Shaping a nanobody against a carboxymuconolactone decarboxylase family protein

How does a binder hold a surface that mixes greasy rings with charges of both signs? On this carboxymuconolactone decarboxylase family protein from Chloroflexota, a proline-rich loop lies beside helices bearing glutamine, arginine and glutamate. Covering such polar groups costs them their water, so the binder must offer something in return.

The target sequence is: MDTREARLERGRARRRELWGPEPPLDPSDPAYELQELMTEVLFGEVWSRPGLDVRSREIATLAALTVLGREPQLRSHIQAALNIGLTRQEITEILMQMAFYGGLPAALNALRVAREVFTERGIQAERLS

The starting nanobody is: QVQLQESGGGLVQAGGSLRLSCAASGTLKYIYMMGWYRQAPGKERELVAGIKSDGSIKYADSVKGRFTISRDNAKNTVYLQMNSLKPEDTAVYYCAVLKWKYDGMWYKKLYWGQGTQVTVSS

A model of the two together, with the target as the first chain:
């Protein structure tokens, strides 16, 4: 787009779509500047390009995080996937398929993470707001 | 890192009342929701009532009008007032806390208590 400020605002809007209001990050956190760059570029540019919709981007992200074994990020993105309308069955299918591209232990670990998120979902009371 | 202590369960006759309490301790920053689940023998654990940090509340349809959830923010304690109890309410009741956790990204993490038995006799 045009300005850094516009990219950051667009990235924040995308993050709100994926996760809702998030707690503020402490400016003294060692990752603060990298998180601002992620908001600006990853969410404000890459995730905001019109050539692939948000749902399809989340599917690709889940697959990559499963194969790479990035469980904190996977947990966050499974929650985002549910927020934007992917079903429990769809998420399970995505992760299970990765057994044959990233190995059975990676897929089994990812399915355990998904089970934990599915259990937690009930207390979130989907869209209480 | 979050400990949950339930109390208030027990045996009660149908039509009676119980009040459950759950005190949270440990790392309590960024609580998103506190609530109660229950699990009857042979059934899956189900949400009973939840209260978000902004005060909004949800009840399971089966307990609406009979159960009231409330929260003491100063003590990080959540309560479930259970009135007009029925034998179908017999279950282990679990306190739950949903909070934001940061590990490179924010995500919500659910914490459970050990549960308290509620038995409603006819």
């Amino acid at each position: 787009m045009d300005t850094r400020e516009a990219r950051l605002e667009r990235g924040r809007a995308r993050r709100r779509e994926l996760w809702g209001p998030e707690p503020p990050l402490d400016p003294s956190d060692p990752a603060y500047e990298l998180q601002e760059l992620m908001t600006e570029v990853l969410f404000g540019e890459v995730w905001s390009r019109p050539g692939l919709d948000v749902r399809s981007r989340e599917i690709a992200t889940l697959a990559a995080l499963t194969v790479l074994g990035r469980e904190p990020q996977l947990r966050s993105h499974i929650q985002a996937a549910l927020n934007i309308g992917l079903t429990r069955q769809e998420i399970t299918e995505i992760l299970m398929q990765m057994a044959f591209y990233g190995g059975l232990p990676a897929a089994l670990n990812a399915l355990r993470v998904a089970r934990e998120v599915f259990t937690e979902r009930g207390i979130q009371a989907e869209r209480l707001s | 890192q979050v400990q949950l202590q339930e109390s208030g369960g027990g045996l009660v006759q149908a039509g009676g009342s119980l009040r459950l309490s759950c005190a949270a301790s440990g790392t309590l920053k960024y609580i998103y929701m506190m609530g109660w689940y229950r699990q009857a023998p042979g059934k899956e654990r189900e949400l009973v009532a939840g209260i978000k940090s902004d005060g909004s509340i949800k009840y399971a349809d089966s307990v609406k009008g009979r159960f009231t959830i409330s929260r003491d923010n100063a003590k990080n304690t959540v309560y479930l007032q259970m009135n007009s109890l029925k034998p179908e309410d017999t279950a282990v009741y679990y306190c739950a806390v949903l909070k934001w956790k940061y590990d490179g990204m924010w995500y919500k993490k659910l914490y459970w208590g050990q549960g308290t038995q509620v038995t409603v006799s006819s």

All structures and changes in binding described here come from calculation, not experiment. Numbering runs sequentially along each chain, not by an antibody scheme. Each variant is compared with its parent, the best design so far, and all changes are to the binder.

Variant 1. G104E is predicted to be an affinity-reducing change. In CDR3, the backbone of Gly104 hydrogen-bonds to the target's Gln35, whereas the variant has no reliable placement. A charged side chain may be hard to fit where the main chain comes so close.

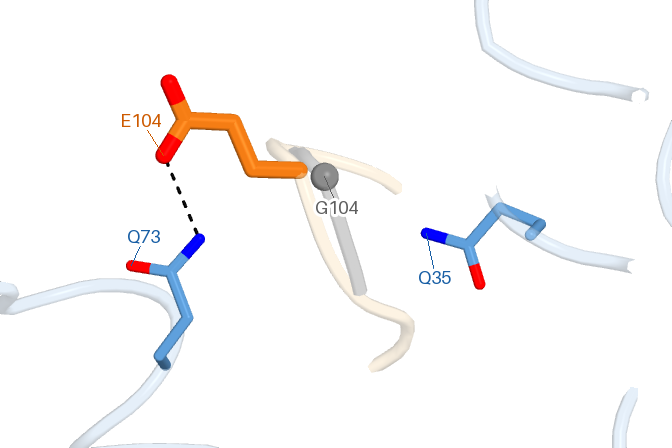
G104E near the target's Gln35 and Gln73, with the old side chain gray, the new one orange and target residues blue. Dashes in these pictures mark polar contacts in a single prediction; the text counts only contacts that most of the models share.

Variant 2. K52Y/A96F/W106Q weakens predicted binding. Lys52 in CDR2 and Ala96 in CDR3 have no steady contacts, but Trp106 lies against the target's Pro23, hydrogen-bonds to its backbone, and bonds through its own backbone to Ser76. The variant's position is uncertain. Losing the indole is a plausible cause, though the three changes cannot be separated.

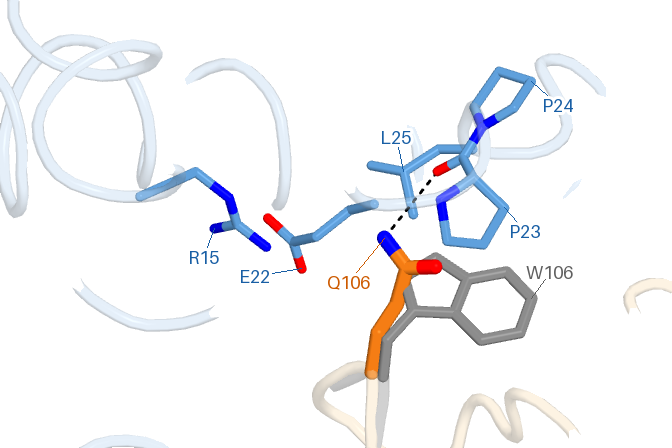
W106Q beside the target's Arg15 and Glu22 through Leu25.

Variant 3. The modelled outcome for W100Y, relative to the parent, is a loss. Trp100 in CDR3 rests on the target's Glu22 and Pro23, and no convincing complex emerges with tyrosine. Proline packs well on aromatic faces, and the smaller ring may cover too little.

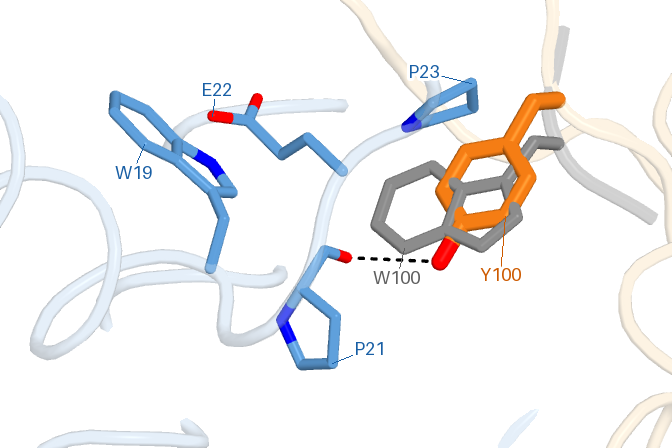
W100Y with the target's Trp19, Pro21, Glu22 and Pro23.

Variant 4. With K108D, predicted affinity goes down. Lys108 in CDR3 hydrogen-bonds to the target's Gln79 through its backbone, which aspartate could also do in principle. Yet the variant cannot be placed with confidence, and that contact does not explain why.

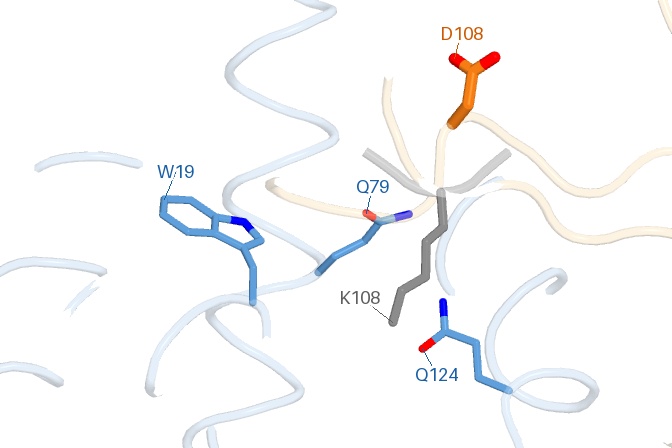
K108D laid onto the parent's pose, near the target's Trp19, Gln79 and Gln124.

Variant 5. Carrying K109F, the binder is expected to attach more firmly. Lys109 in CDR3 puts a positive charge near the target's Arg75, while Phe109 packs against that arginine. The swap probably both relieves repulsion and supplies a ring that suits arginine's flat guanidinium group. This becomes the parent.

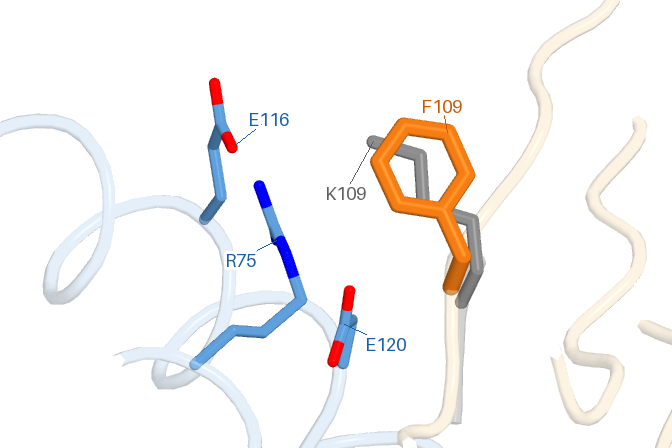
K109F with the target's Arg75, Glu116 and Glu120.

Variant 6. D103N is computed to reduce affinity sharply. Asp103 in CDR3 sits against the target's Pro72, and its backbone hydrogen-bonds to Gln73; with asparagine, the binding mode is unresolved. The two side chains are similar in shape, so the negative charge may matter.

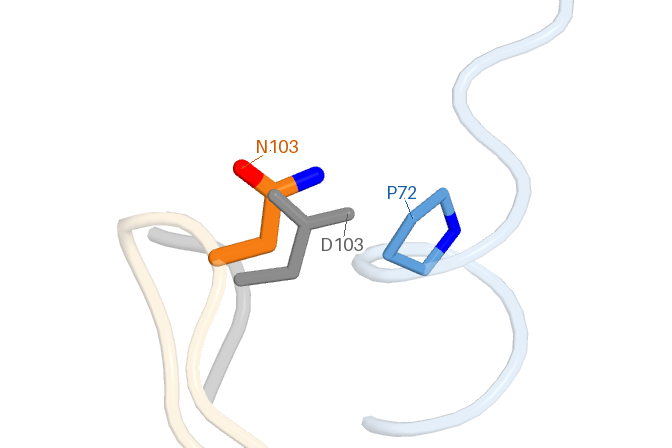
D103N beside the target's Pro72.

Variant 7. Y30F/D103N/Y107H greatly weakens modelled binding, and no dependable pose is found. In the parent, Tyr30 in CDR1 contacts the target's Pro23 and Pro24, while Tyr107 in CDR3 spans Pro72, Arg75 and Ser76. D103N alone already gives a large drop, so little can be concluded about either tyrosine.

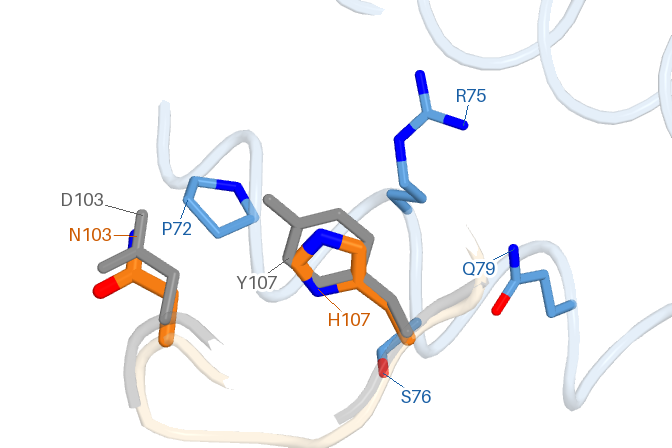
Y107H and D103N near the target's Pro72, Arg75, Ser76 and Gln79.

Variant 8. For Y32K, the predicted result is a loss. Tyr32 in CDR1 leans on the target's Gln124, but the flexible lysine finds no lasting partner. The binder's Leu47 also leaves Gly122, and Asp103 loses its bond to Gln73, suggesting that the ring helps seat this parent.

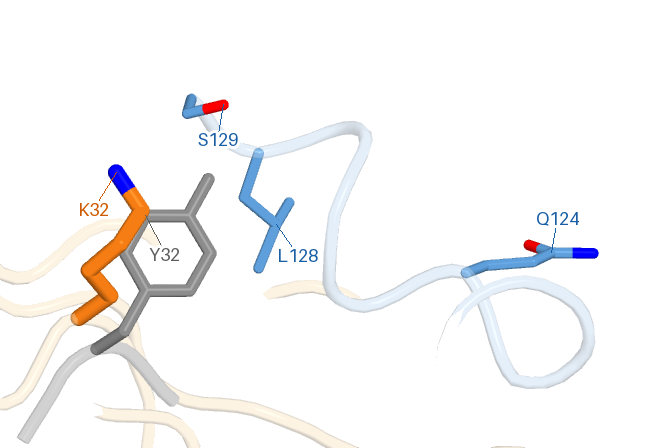
Y32K with the target's Gln124, Leu128 and Ser129.

Variant 9. F109N sends predicted affinity steeply down. Phe109 covers the target's Arg75, and with asparagine the complex is poorly defined. Since asparagine is also uncharged, avoiding repulsion seems insufficient: the ring's packing probably contributes.

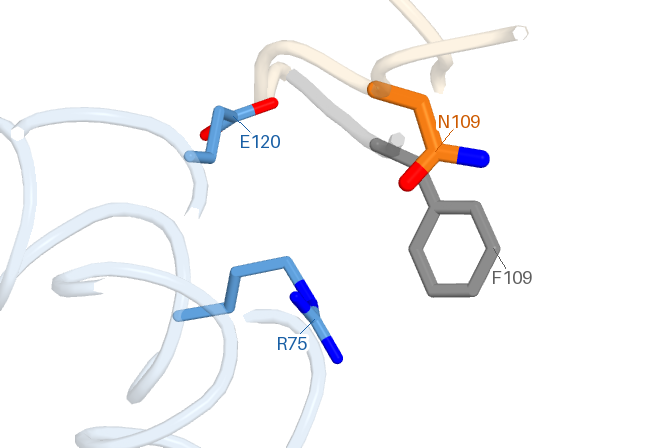
F109N near the target's Arg75 and Glu120.

Variant 10. With M33R, the binder should hold the target more firmly, according to the prediction. Met33 in CDR1 packs against the target's Ile123, whereas Arg33 hydrogen-bonds to the backbone of Glu120. Carbonyls near a helix end often lack partners, and a long donor can reach them. That bond may outweigh the loss of the binder's Leu47 contact with Gly122 and its Asp103 bond to Gln73. The parent now carries K109F/M33R.

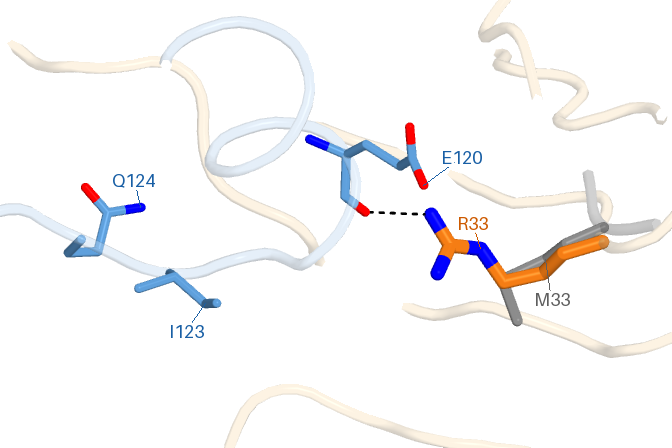
M33R with the target's Glu120, Ile123 and Gln124.

Variant 11. In the modelled complex, Y102I is a strongly affinity-reducing change. Tyr102 in CDR3 packs against the target's Leu25 and hydrogen-bonds to Gln35; the variant has no trustworthy pose. Isoleucine lacks both the ring and the hydroxyl, which may be costly in this parent.

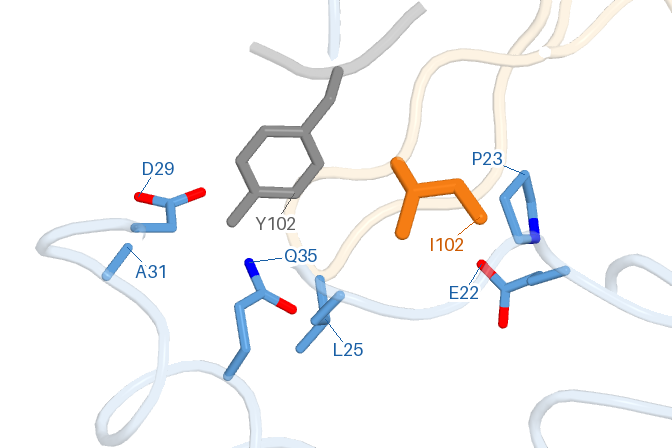
Y102I laid onto the parent's pose, near the target's Leu25, Asp29, Ala31 and Gln35.

Variant 12. L110N leaves predicted binding about the same. Leu110 in CDR3 rests against the target's Glu120, which asparagine only grazes. Meanwhile, the binder's Glu44 gains a salt bridge to Arg88 and Asp103 regains its bond to Gln73, perhaps offsetting the lost packing. The parent is kept.

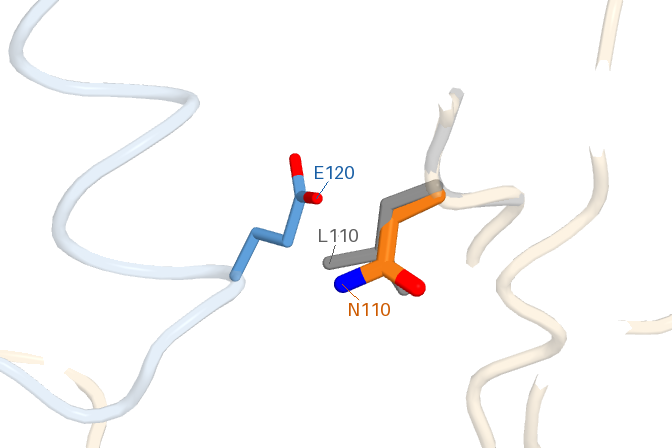
L110N beside the target's Glu120.

Variant 13. The computed outcome for D103N in the present parent is a large loss. Asp103 here only brushes the target's Pro72 and Gln73, while Asn103 forms a backbone hydrogen bond to Gln73. The contacts do not explain this result, but the preference for aspartate holds in both parents tested.

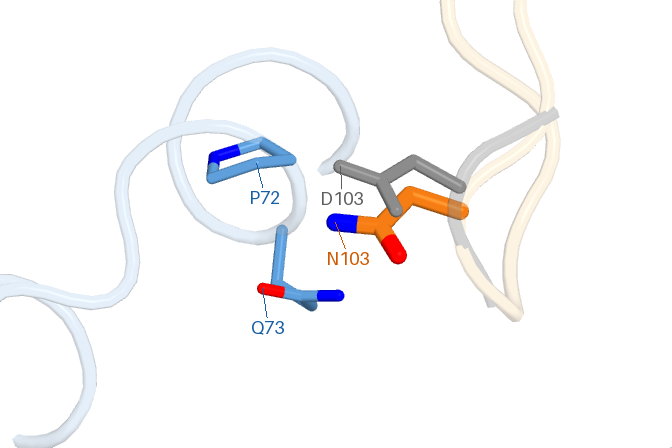
D103N with the target's Pro72 and Gln73.

Variant 14. With K52Y/K101E/Y102I, predicted affinity goes up. Positions 52 and 101 make no steady target contact before or after, and Ile102 only skims the Leu25 and Gln35 that tyrosine engaged. Elsewhere, the binder's Asp103 recovers its bond to Gln73, and Trp106 adds packing against Glu22. Y102I alone did badly in this same parent, so one or both companion changes must compensate, perhaps by altering loop shape or overall charge. All three are carried forward.

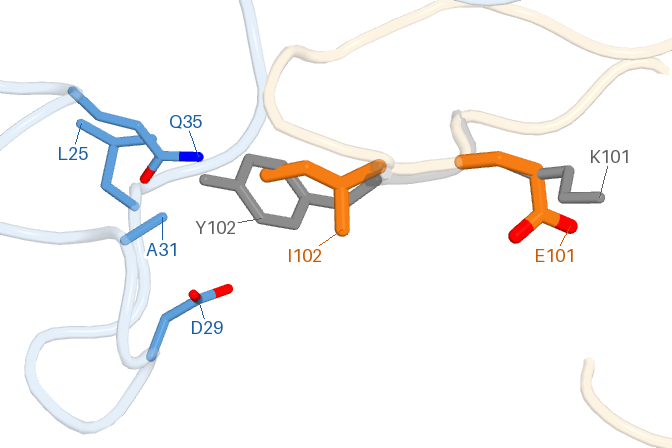
Y102I and K101E near the target's Leu25, Asp29, Ala31 and Gln35.

Variant 15. Carrying R33Y/G104P/Y107N, the binder is expected to attach far less firmly. The changes remove Arg33's reach to the target's Glu120 backbone, stiffen the loop where Gly104 brushes Gln35, and take away the ring lying over Pro72, Arg75 and Ser76. No clear pose remains, and any of the three could be responsible.

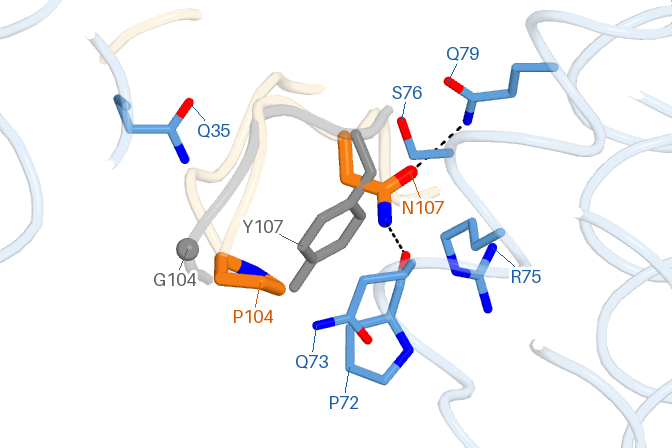
Y107N and G104P with the target's Gln35, Pro72, Gln73, Arg75, Ser76 and Gln79.

Variant 16. Y30N/M105G/F109K is predicted to be a heavily affinity-reducing combination, with an uncertain placement. In the parent, Tyr30 meets the target's Pro23, Met105 in CDR3 nestles against Trp19, Gln73 and His77, and Phe109 covers Arg75. Glycine would leave a gap and lysine restores a like charge, but their individual costs are unknown.

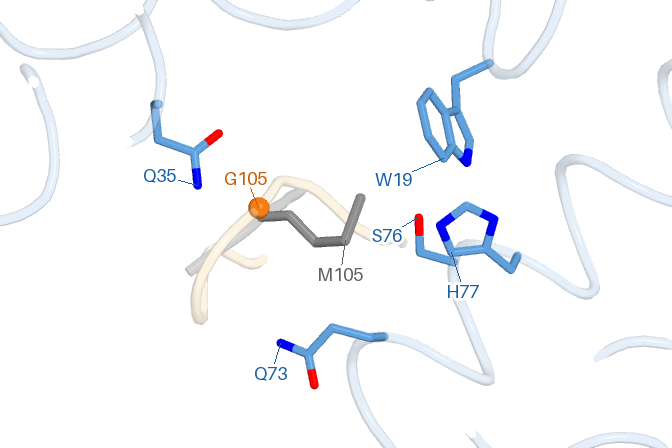
M105G among the target's Trp19, Gln35, Gln73, Ser76 and His77.

Variant 17. R33H weakens computed binding substantially. His33 packs against the target's Ile123, as methionine did, instead of bonding to the Glu120 backbone. The pose shifts, and the binder's framework Tyr37 trades its packing on Thr119 and its hydrogen bonds to the backbones of Thr119 and Glu120 for contact with Ile123. Arginine's reach thus appears to help position its neighbors.

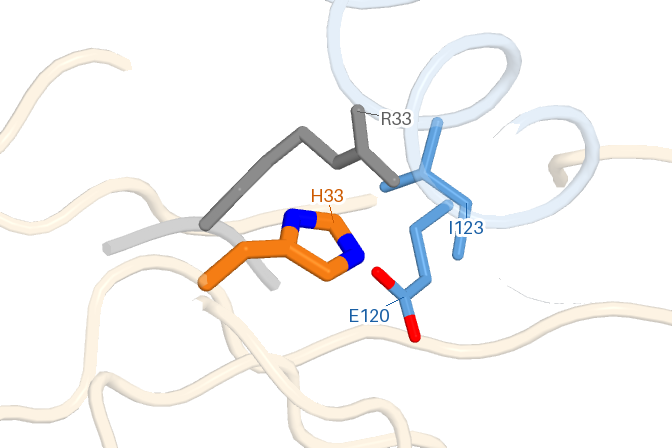
R33H with the target's Glu120 and Ile123.

Variant 18. Against the parent, R33K/G104P/Y107H comes out as a large predicted loss, with no credible pose. Lysine keeps the charge near the target's Glu120 but has fewer hydrogen-bond donors, proline restricts the backbone near Gln35, and histidine offers a smaller ring to Pro72, Arg75 and Ser76. Because they arrive together, this does not show whether lysine could replace Arg33.

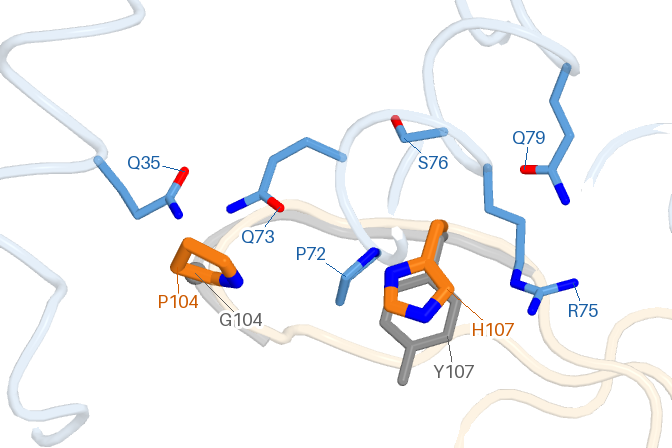
Y107H and G104P near the target's Gln35, Pro72, Gln73, Arg75, Ser76 and Gln79.

The best design overall is variant 14, which carries M33R/K52Y/K101E/Y102I/K109F. It is predicted to bind far better than the start, although its modelled interface is only moderately certain.

Its sequence is: QVQLQESGGGLVQAGGSLRLSCAASGTLKYIYRMGWYRQAPGKERELVAGIYSDGSIKYADSVKGRFTISRDNAKNTVYLQMNSLKPEDTAVYYCAVLKWEIDGMWYKFLYWGQGTQVTVSS

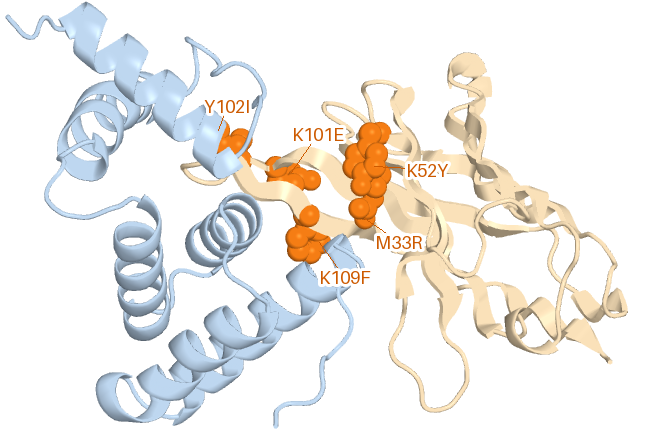
The final complex, with the target pale blue, the binder pale orange and the side chains that differ from the start as orange spheres.

For this target, the predictions favor an aromatic-rich CDR3 backed by hydrogen bonds to the target's main chain. The binder's Trp100 and Trp106, with Tyr30, cover the loop around the target's Pro23. Its Met105 fits against Trp19, Gln73 and His77, while Tyr107 and Phe109 present rings to Arg75. At the target's Thr119 and Glu120, the binder's Arg33 and Tyr37 supply hydrogen bonds, with packing from Leu98, Leu110 and Trp112.

Single changes give the firmest support for tryptophan at binder position 100, phenylalanine at 109, arginine at 33 and aspartate at 103. They also favor keeping Tyr32, Gly104 and Lys108, whereas position 110 tolerates asparagine. The case for Tyr30, Met105, Trp106 and Tyr107 rests on contacts and combined changes only. The predictions disfavor a positive charge or a small polar group facing the target's Arg75, shorter side chains at binder position 33, neutralizing Asp103, and introducing Ile102 without the changes that accompanied it.